# Mutating a minibinder against a clostridial GreA/GreB domain protein

Our target was the transcription elongation factor GreA/GreB C-terminal domain-containing protein from Clostridia.

Target sequence: MSRAAVSKRIYEMLIKHLTSIKEEKLNVIEKYYPVWTNERSDFQELMDSYIKSIENTIYNEIEVDDNASDACPFVIIGSQVMLKDSYTNKSEEVKIVSPFTEEMSFNVDSASYLSPMGRAFLLKKIEDDIKVETPMGIFQYIIESIEIPPDMF

Starting binder: DDFLRYAEKLIRRYILMFHNVDSGIRFFEKVAEKNKDNEDLYEAAKILAEILRKEKEKEEEEEEEEE

Predicted complex (target, then binder):
Amino acid sequence: MSRAAVSKRIYEMLIKHLTSIKEEKLNVIEKYYPVWTNERSDFQELMDSYIKSIENTIYNEIEVDDNASDACPFVIIGSQVMLKDSYTNKSEEVKIVSPFTEEMSFNVDSASYLSPMGRAFLLKKIEDDIKVETPMGIFQYIIESIEIPPDMF
Amino acid sequence: DDFLRYAEKLIRRYILMFHNVDSGIRFFEKVAEKNKDNEDLYEAAKILAEILRKEKEKEEEEEEEEE
Repeated sequence: MSRAAVSKRIYEMLIKHLTSIKEEKLNVIEKYYPVWTNERSDFQELMDSYIKSIENTIYNEIEVDDNASDACPFVIIGSQVMLKDSYTNKSEEVKIVSPFTEEMSFNVDSASYLSPMGRAFLLKKIEDDIKVETPMGIFQYIIESIEIPPDMF
Repeated sequence: DDFLRYAEKLIRRYILMFHNVDSGIRFFEKVAEKNKDNEDLYEAAKILAEILRKEKEKEEEEEEEEE
């Protein structure tokens, strides 16, 4: 059996992240979705699926090795992602952010985790080929690198 | 030329920031209303809003057919 190795630092960050995102889910529902709507259902499905995947990763798919990389092997909420647009070959940097924290809503290099791009990138790995399908077109990207901001540790 | 540049910026804003077709429509219609004096931006916003409106109508028709 081969499990992905991560450093203790990354493992502990993922545990902290899981706690934080569970709290965000509850707070967002209380503040922004106090009554049933299709938007609430969509948010809950996204967050429940994401939380389940992070739990599975933490408990079943990784192992701690102090000699392993300090890099998180997949995109999480808060990741800074370097990506290449497959059609233009231009590289750009995008941070996956919560749309419910106001400081990043005006930053053109941020993607809401509820947006078409944010959803498509969650849990993806370096060199994954990512399609973002919208009524306005299909956009395709390759992930070049993933960084975790220091404040998430 | 400016039309395509505006359309690309609006589309990028949508794929990064907006969560559903309805919020995208409201955004593009607001851009069009506030920019009637900028023909290329106005037209780009109107066309993108119409594309999203057609997607919304398509989704509503599929729901009716399932009933």

Every structure and every effect on binding that you will meet here was predicted by computer, and none was measured.

## Y14M+L52M

After Y14M+L52M, the binder was predicted to hold the target far more loosely than the baseline, our starting design. Y14 in the binder's first helix and L52 in its third had both rested against target M136, with L52 also touching P135. Flexible methionines may have fitted that spot poorly, but the mutant had no reliable pose in which to check.

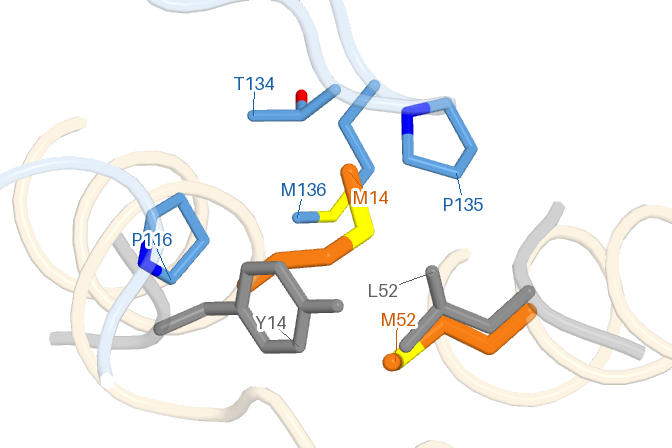
Y14M+L52M overlaid on the baseline pose near target P135 and M136, with old side chains gray, new ones orange and target residues blue. The close-ups each come from a single predicted structure, whose polar contacts are dashed; the text goes by what most predictions agree on, which may be fewer bonds.

## I15Q+H19S

What I15Q+H19S did to predicted binding was reduce it sharply. Binder I15, in the first helix, had lain against target F139 while its backbone hydrogen-bonded to S115 and M117. H19, in the following loop, had touched target P99 and L114 and hydrogen-bonded to S112. Again the placement was uncertain, though polar glutamine plausibly suited a greasy site badly.

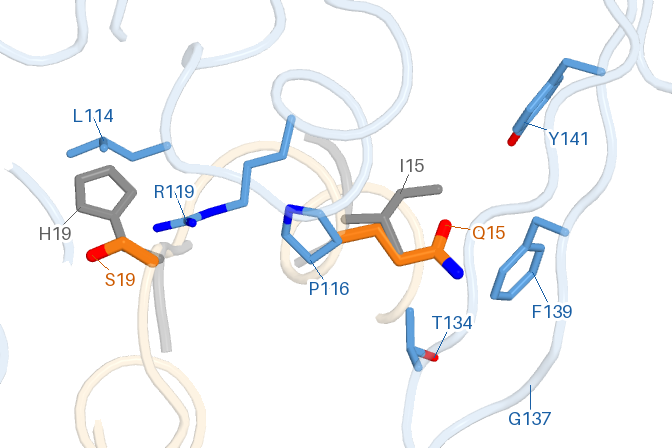
I15Q+H19S overlaid on the baseline pose, with target L114, P116 and F139.

## M17N+A49L

According to the model, M17N+A49L left binding essentially unaffected. At the end of the binder's first helix, methionine and asparagine alike only grazed target S110, S112 and S115. Position 49, in the third helix, made no lasting contact with either side chain. There was apparently little to lose, and we kept the baseline.

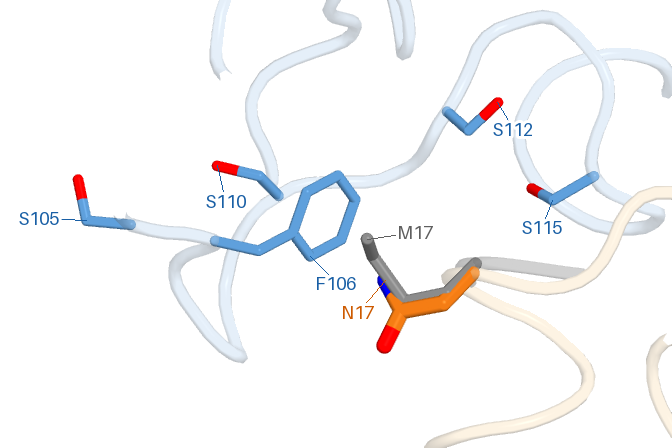
M17N beside target S105, S110, S112 and S115.

## L16R+M17K

The complex with L16R+M17K was predicted to be tighter than the baseline. In the binder's first helix, R16 kept leucine's backbone hydrogen bonds and its contacts with target V94, A111 and M117, and added salt bridges to E92 and D109. Notice how arginine suited this place: its hydrocarbon stem covered the nonpolar residues while its charged tip reached the acids.

Meanwhile, binder K17 settled against target M104 and hydrogen-bonded to both the side chain and backbone of S110. Either mutation could have helped, and we carried both forward as the new baseline.

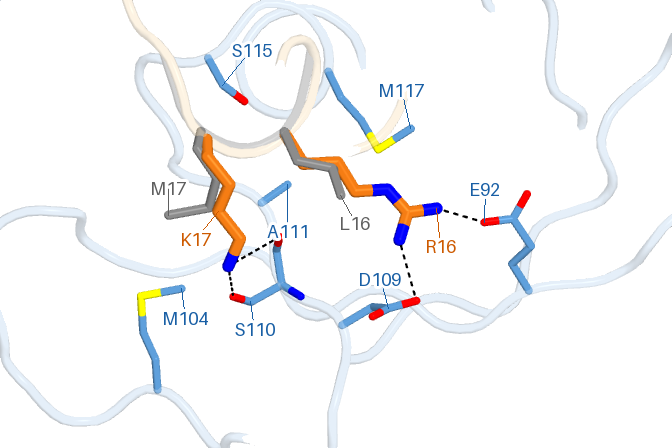
L16R+M17K with target E92, M104, D109 and S110.

## Y14W+L52T

After Y14W+L52T, the modelled grip was far looser than the baseline's. Binder W14 left target M136 for P116, T134 and P135, while the shorter T52 only brushed P135. Binder F28 and I51 lost M136 too, and E55 lost P135. Together, a larger ring and a smaller, polar side chain seemed to have dismantled the pocket around the target's methionine.

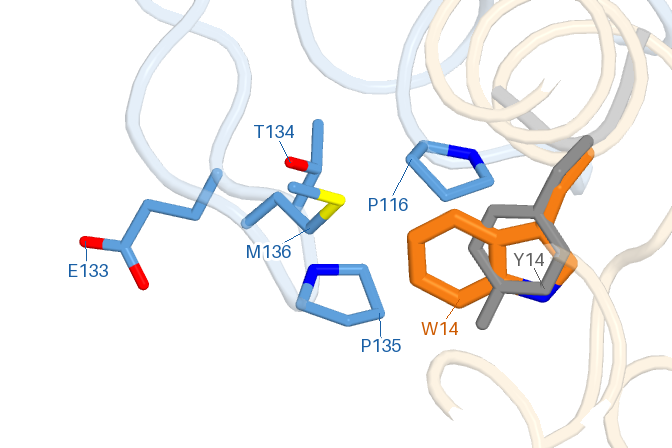
Y14W among target P116, T134, P135 and M136.

## H19A+F28L

H19A+F28L did essentially nothing to predicted binding, so the baseline stayed. Binder A19 still touched target L114 but gave up P99 and the hydrogen bond to S112. In the second helix, L28 barely reached target M136, where phenylalanine had sat snugly. Those contacts therefore looked dispensable, which in hindsight made I15Q the likelier problem in I15Q+H19S.

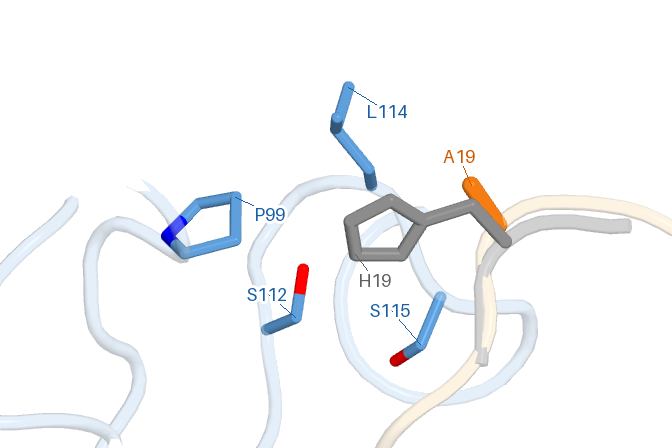
H19A near target P99, S112 and L114.

## K17R+E55L

In the model, K17R+E55L greatly decreased binding. Binder R17 stayed on target M104 but traded lysine's hydrogen bonds to S110 for bonds to the backbone of M104 and N107. L55, in the third helix, touched target P135 just as glutamate had. Binder H19 also lost its bond to target S112, but we had just seen that tolerated. The contacts did not explain so large a drop.

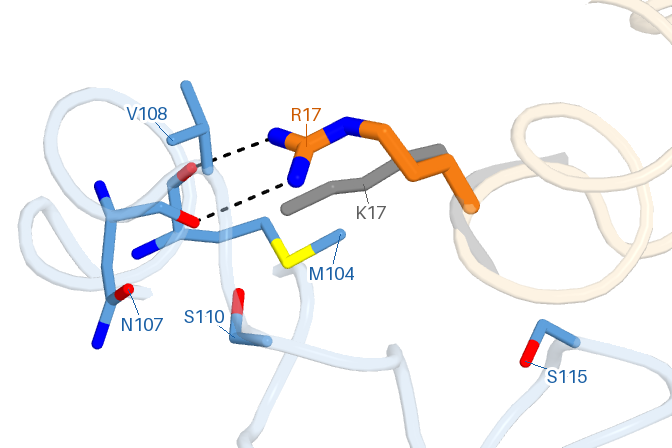
K17R beside target M104, N107 and S110.

## H19Q+I51W

The H19Q+I51W complex was expected to be much weaker than the baseline. Binder Q19 kept only target L114, as alanine had. In the third helix, W51 held on to target P135 but lost M136, and binder Y14, F28 and L52 let go of M136 as well. Since position 19 had tolerated alanine, the likelier explanation was that bulky tryptophan disrupted the methionine's pocket.

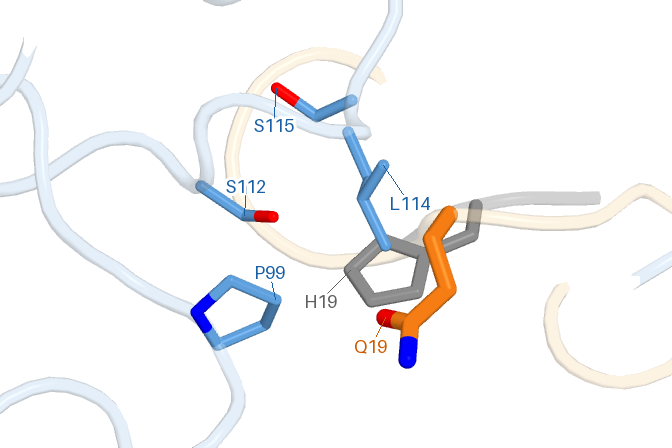
H19Q near target P99, S112 and L114.

## I15T+R16Y

After I15T+R16Y, the binder was predicted to hold on far more loosely than the baseline, and it could not be placed with confidence. By this point, binder I15 had been resting on target M117 and Y141, beside the salt bridges of R16. Threonine brought a hydroxyl to a nonpolar site, and tyrosine removed the positive charge. Either might have unseated this stretch of backbone.

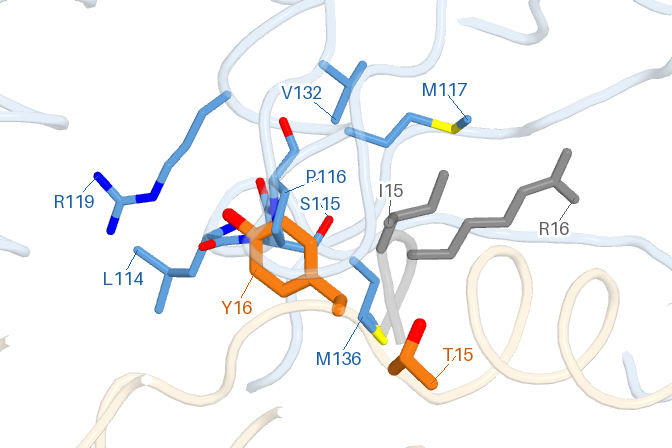
I15T+R16Y overlaid on the baseline pose, with target S115, P116 and M117.

## R16N+F28Y

The computed effect of R16N+F28Y was to reduce binding. Binder N16 kept its backbone bonds and its contact with target A111, but lost V94, M117 and the salt bridges to E92 and D109. Binder Y28 still leaned on target M136. The visible losses thus pointed to asparagine, which is short and uncharged, although we could not clear the tyrosine.

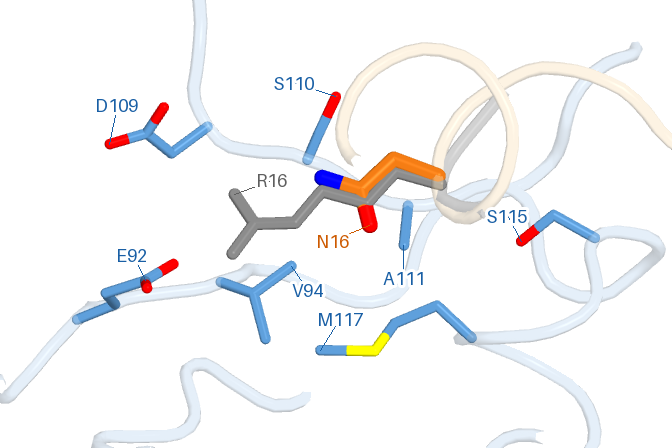
R16N with target E92, V94, D109, A111 and M117.

## I11A+K17P

According to the model, I11A+K17P cut binding severely and left no trustworthy pose. Binder I11, in the first helix, had bridged target M136 and F139, and alanine offered much less nonpolar surface. Proline removed the lysine that had bonded to target S110, and it may also have distorted the end of the helix, right beside the backbone bonds of positions 15 and 16.

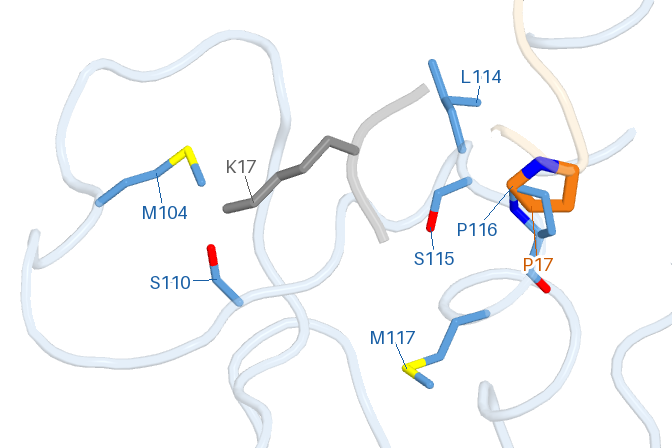
K17P overlaid on the baseline pose, near target M104, S110 and S115.

## R16A+E55V

The complex with R16A+E55V was predicted to be looser than the baseline. Like asparagine, binder A16 retained the backbone bonds and target A111 while losing E92, D109, V94 and M117. Binder V55 still touched target P135. Seeing the same losses again strengthened the case for a long, positive side chain at 16, though valine may have contributed to the drop.

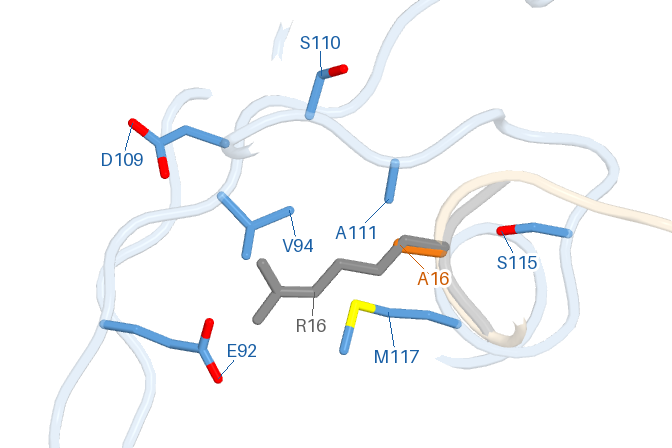
R16A facing target E92, V94, D109 and A111.

## R13I+I15A

After R13I+I15A, the binder was predicted to hold the target more tightly than the baseline. R13, in the first helix, had made no lasting contact, whereas I13 found the aromatic ring of target F106, a natural partner for a nonpolar side chain. Binder A15 kept its backbone bonds, and its side chain now met target F139 in place of M117 and Y141.

The binder's neighbouring residues shifted too. R12 reached target F139, Y14 reached T134, and R16 bonded to the backbone of V108, although H19 lost P99 and its bond to S112. Perhaps the smaller alanine let the helix sit closer, but we could not divide the credit. Both mutations joined the baseline.

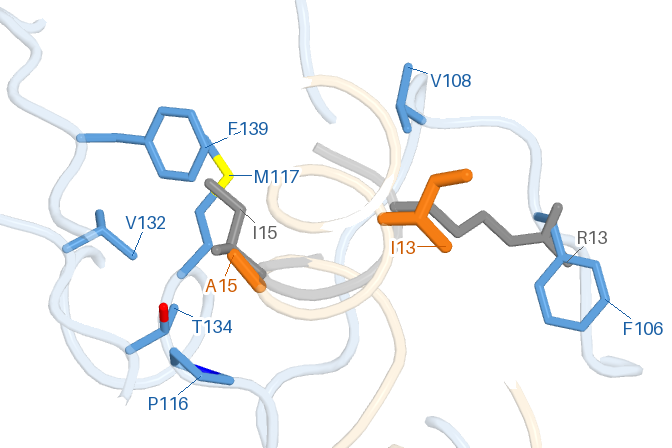
R13I+I15A with target F106, M117 and F139.

## A15L+N20D

What A15L+N20D did to modelled binding was reduce it. Binder L15 made the same contacts as alanine, but around it R12 lost target F139, Y14 lost T134, and R16 lost a hydrogen bond to Y141. That fitted the idea that bulk at 15 held the helix away. However, D20 in the binder's loop also gave up asparagine's faint contact with target E39, and like charges may have repelled.

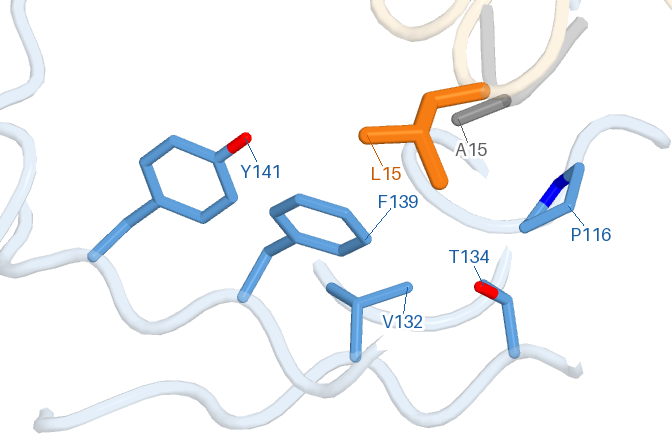
A15L near target T134, F139 and Y141.

## R12Y+I51F

In the model, R12Y+I51F decreased binding. In the binder's first helix, Y12 hydrogen-bonded to target E92 and touched V108, but abandoned arginine's contact with F139. Binder F51 kept target P135 and M136, while E55 slipped off P135. Losing a positive charge near E92, or crowding the methionine's pocket, could each have been responsible.

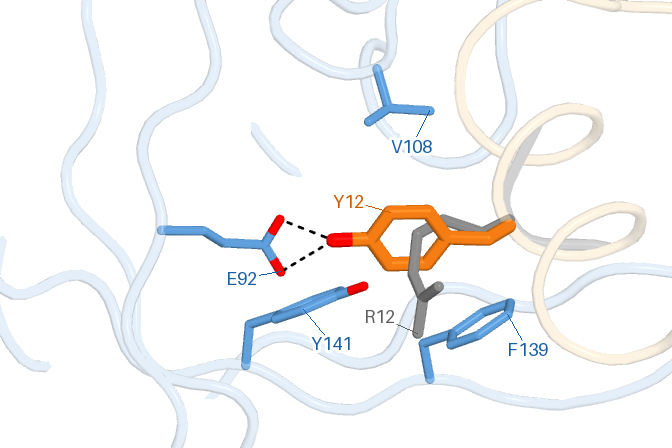
R12Y among target E92, V108 and F139.

## I11T+R12K

The I11T+R12K complex was predicted to be about as tight as the baseline, which we kept. Binder T11, branched like isoleucine, still touched target M136 and F139. Binder K12 stayed on target F139 and formed a salt bridge with E92. Either both mutations were tolerated, or the salt bridge offset a cost of the more polar threonine.

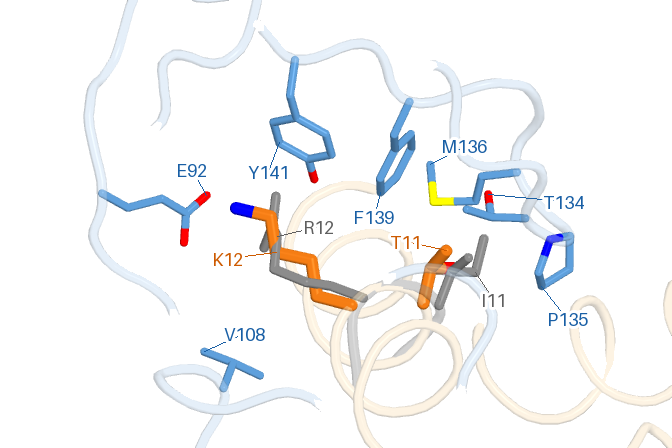
I11T+R12K with target E92, M136 and F139.

## The final design

The best design carried R13I+I15A+L16R+M17K. It was predicted to bind far better than the start, with a confidently modelled interface.

Final binder: DDFLRYAEKLIRIYARKFHNVDSGIRFFEKVAEKNKDNEDLYEAAKILAEILRKEKEKEEEEEEEEE

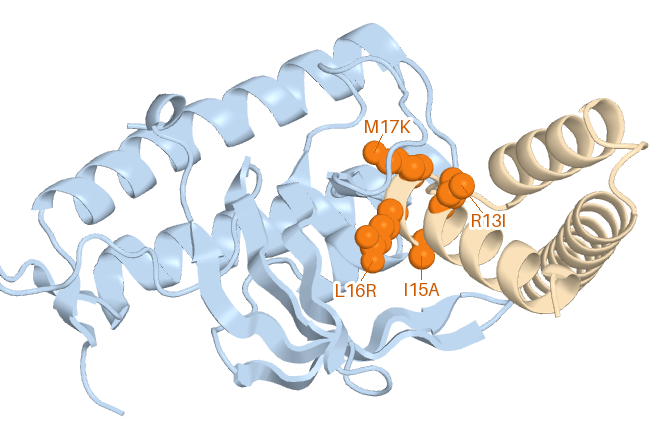
The whole final complex, with the target pale blue, the binder pale orange and side chains that differ from the start as orange spheres.

## What this target wants from a binder

Remember that the mutations came in pairs, so these preferences were inferred. The predictions favored an interface centered on the end of the binder's first helix, where the backbone of positions 15 and 16 bonded to target S112, S115 and M117. They favored small, nonpolar alanine at 15 and arginine at 16, which spanned target A111 and M117 to reach E92. Lysine at 17 suited target S110 and the nearby backbone, and isoleucine at 13 joined binder F18 and F27 against target F106.

The predictions also favored an intact pocket around target P135 and M136, built from binder Y14, L48, I51 and L52, with I11, F28 and E55 contributing. There was some latitude: threonine at 11 with lysine at 12, and alanine at 19 with leucine at 28, were both tolerated.

What did the predictions argue against? Modelled binding fell in mutants with polar residues or leucine at 15, neutral replacements for R16, proline or arginine at 17, or tyrosine at 12. It also fell with aromatic rings at 51, with nonpolar replacements for E55, and whenever Y14 and L52 were replaced together.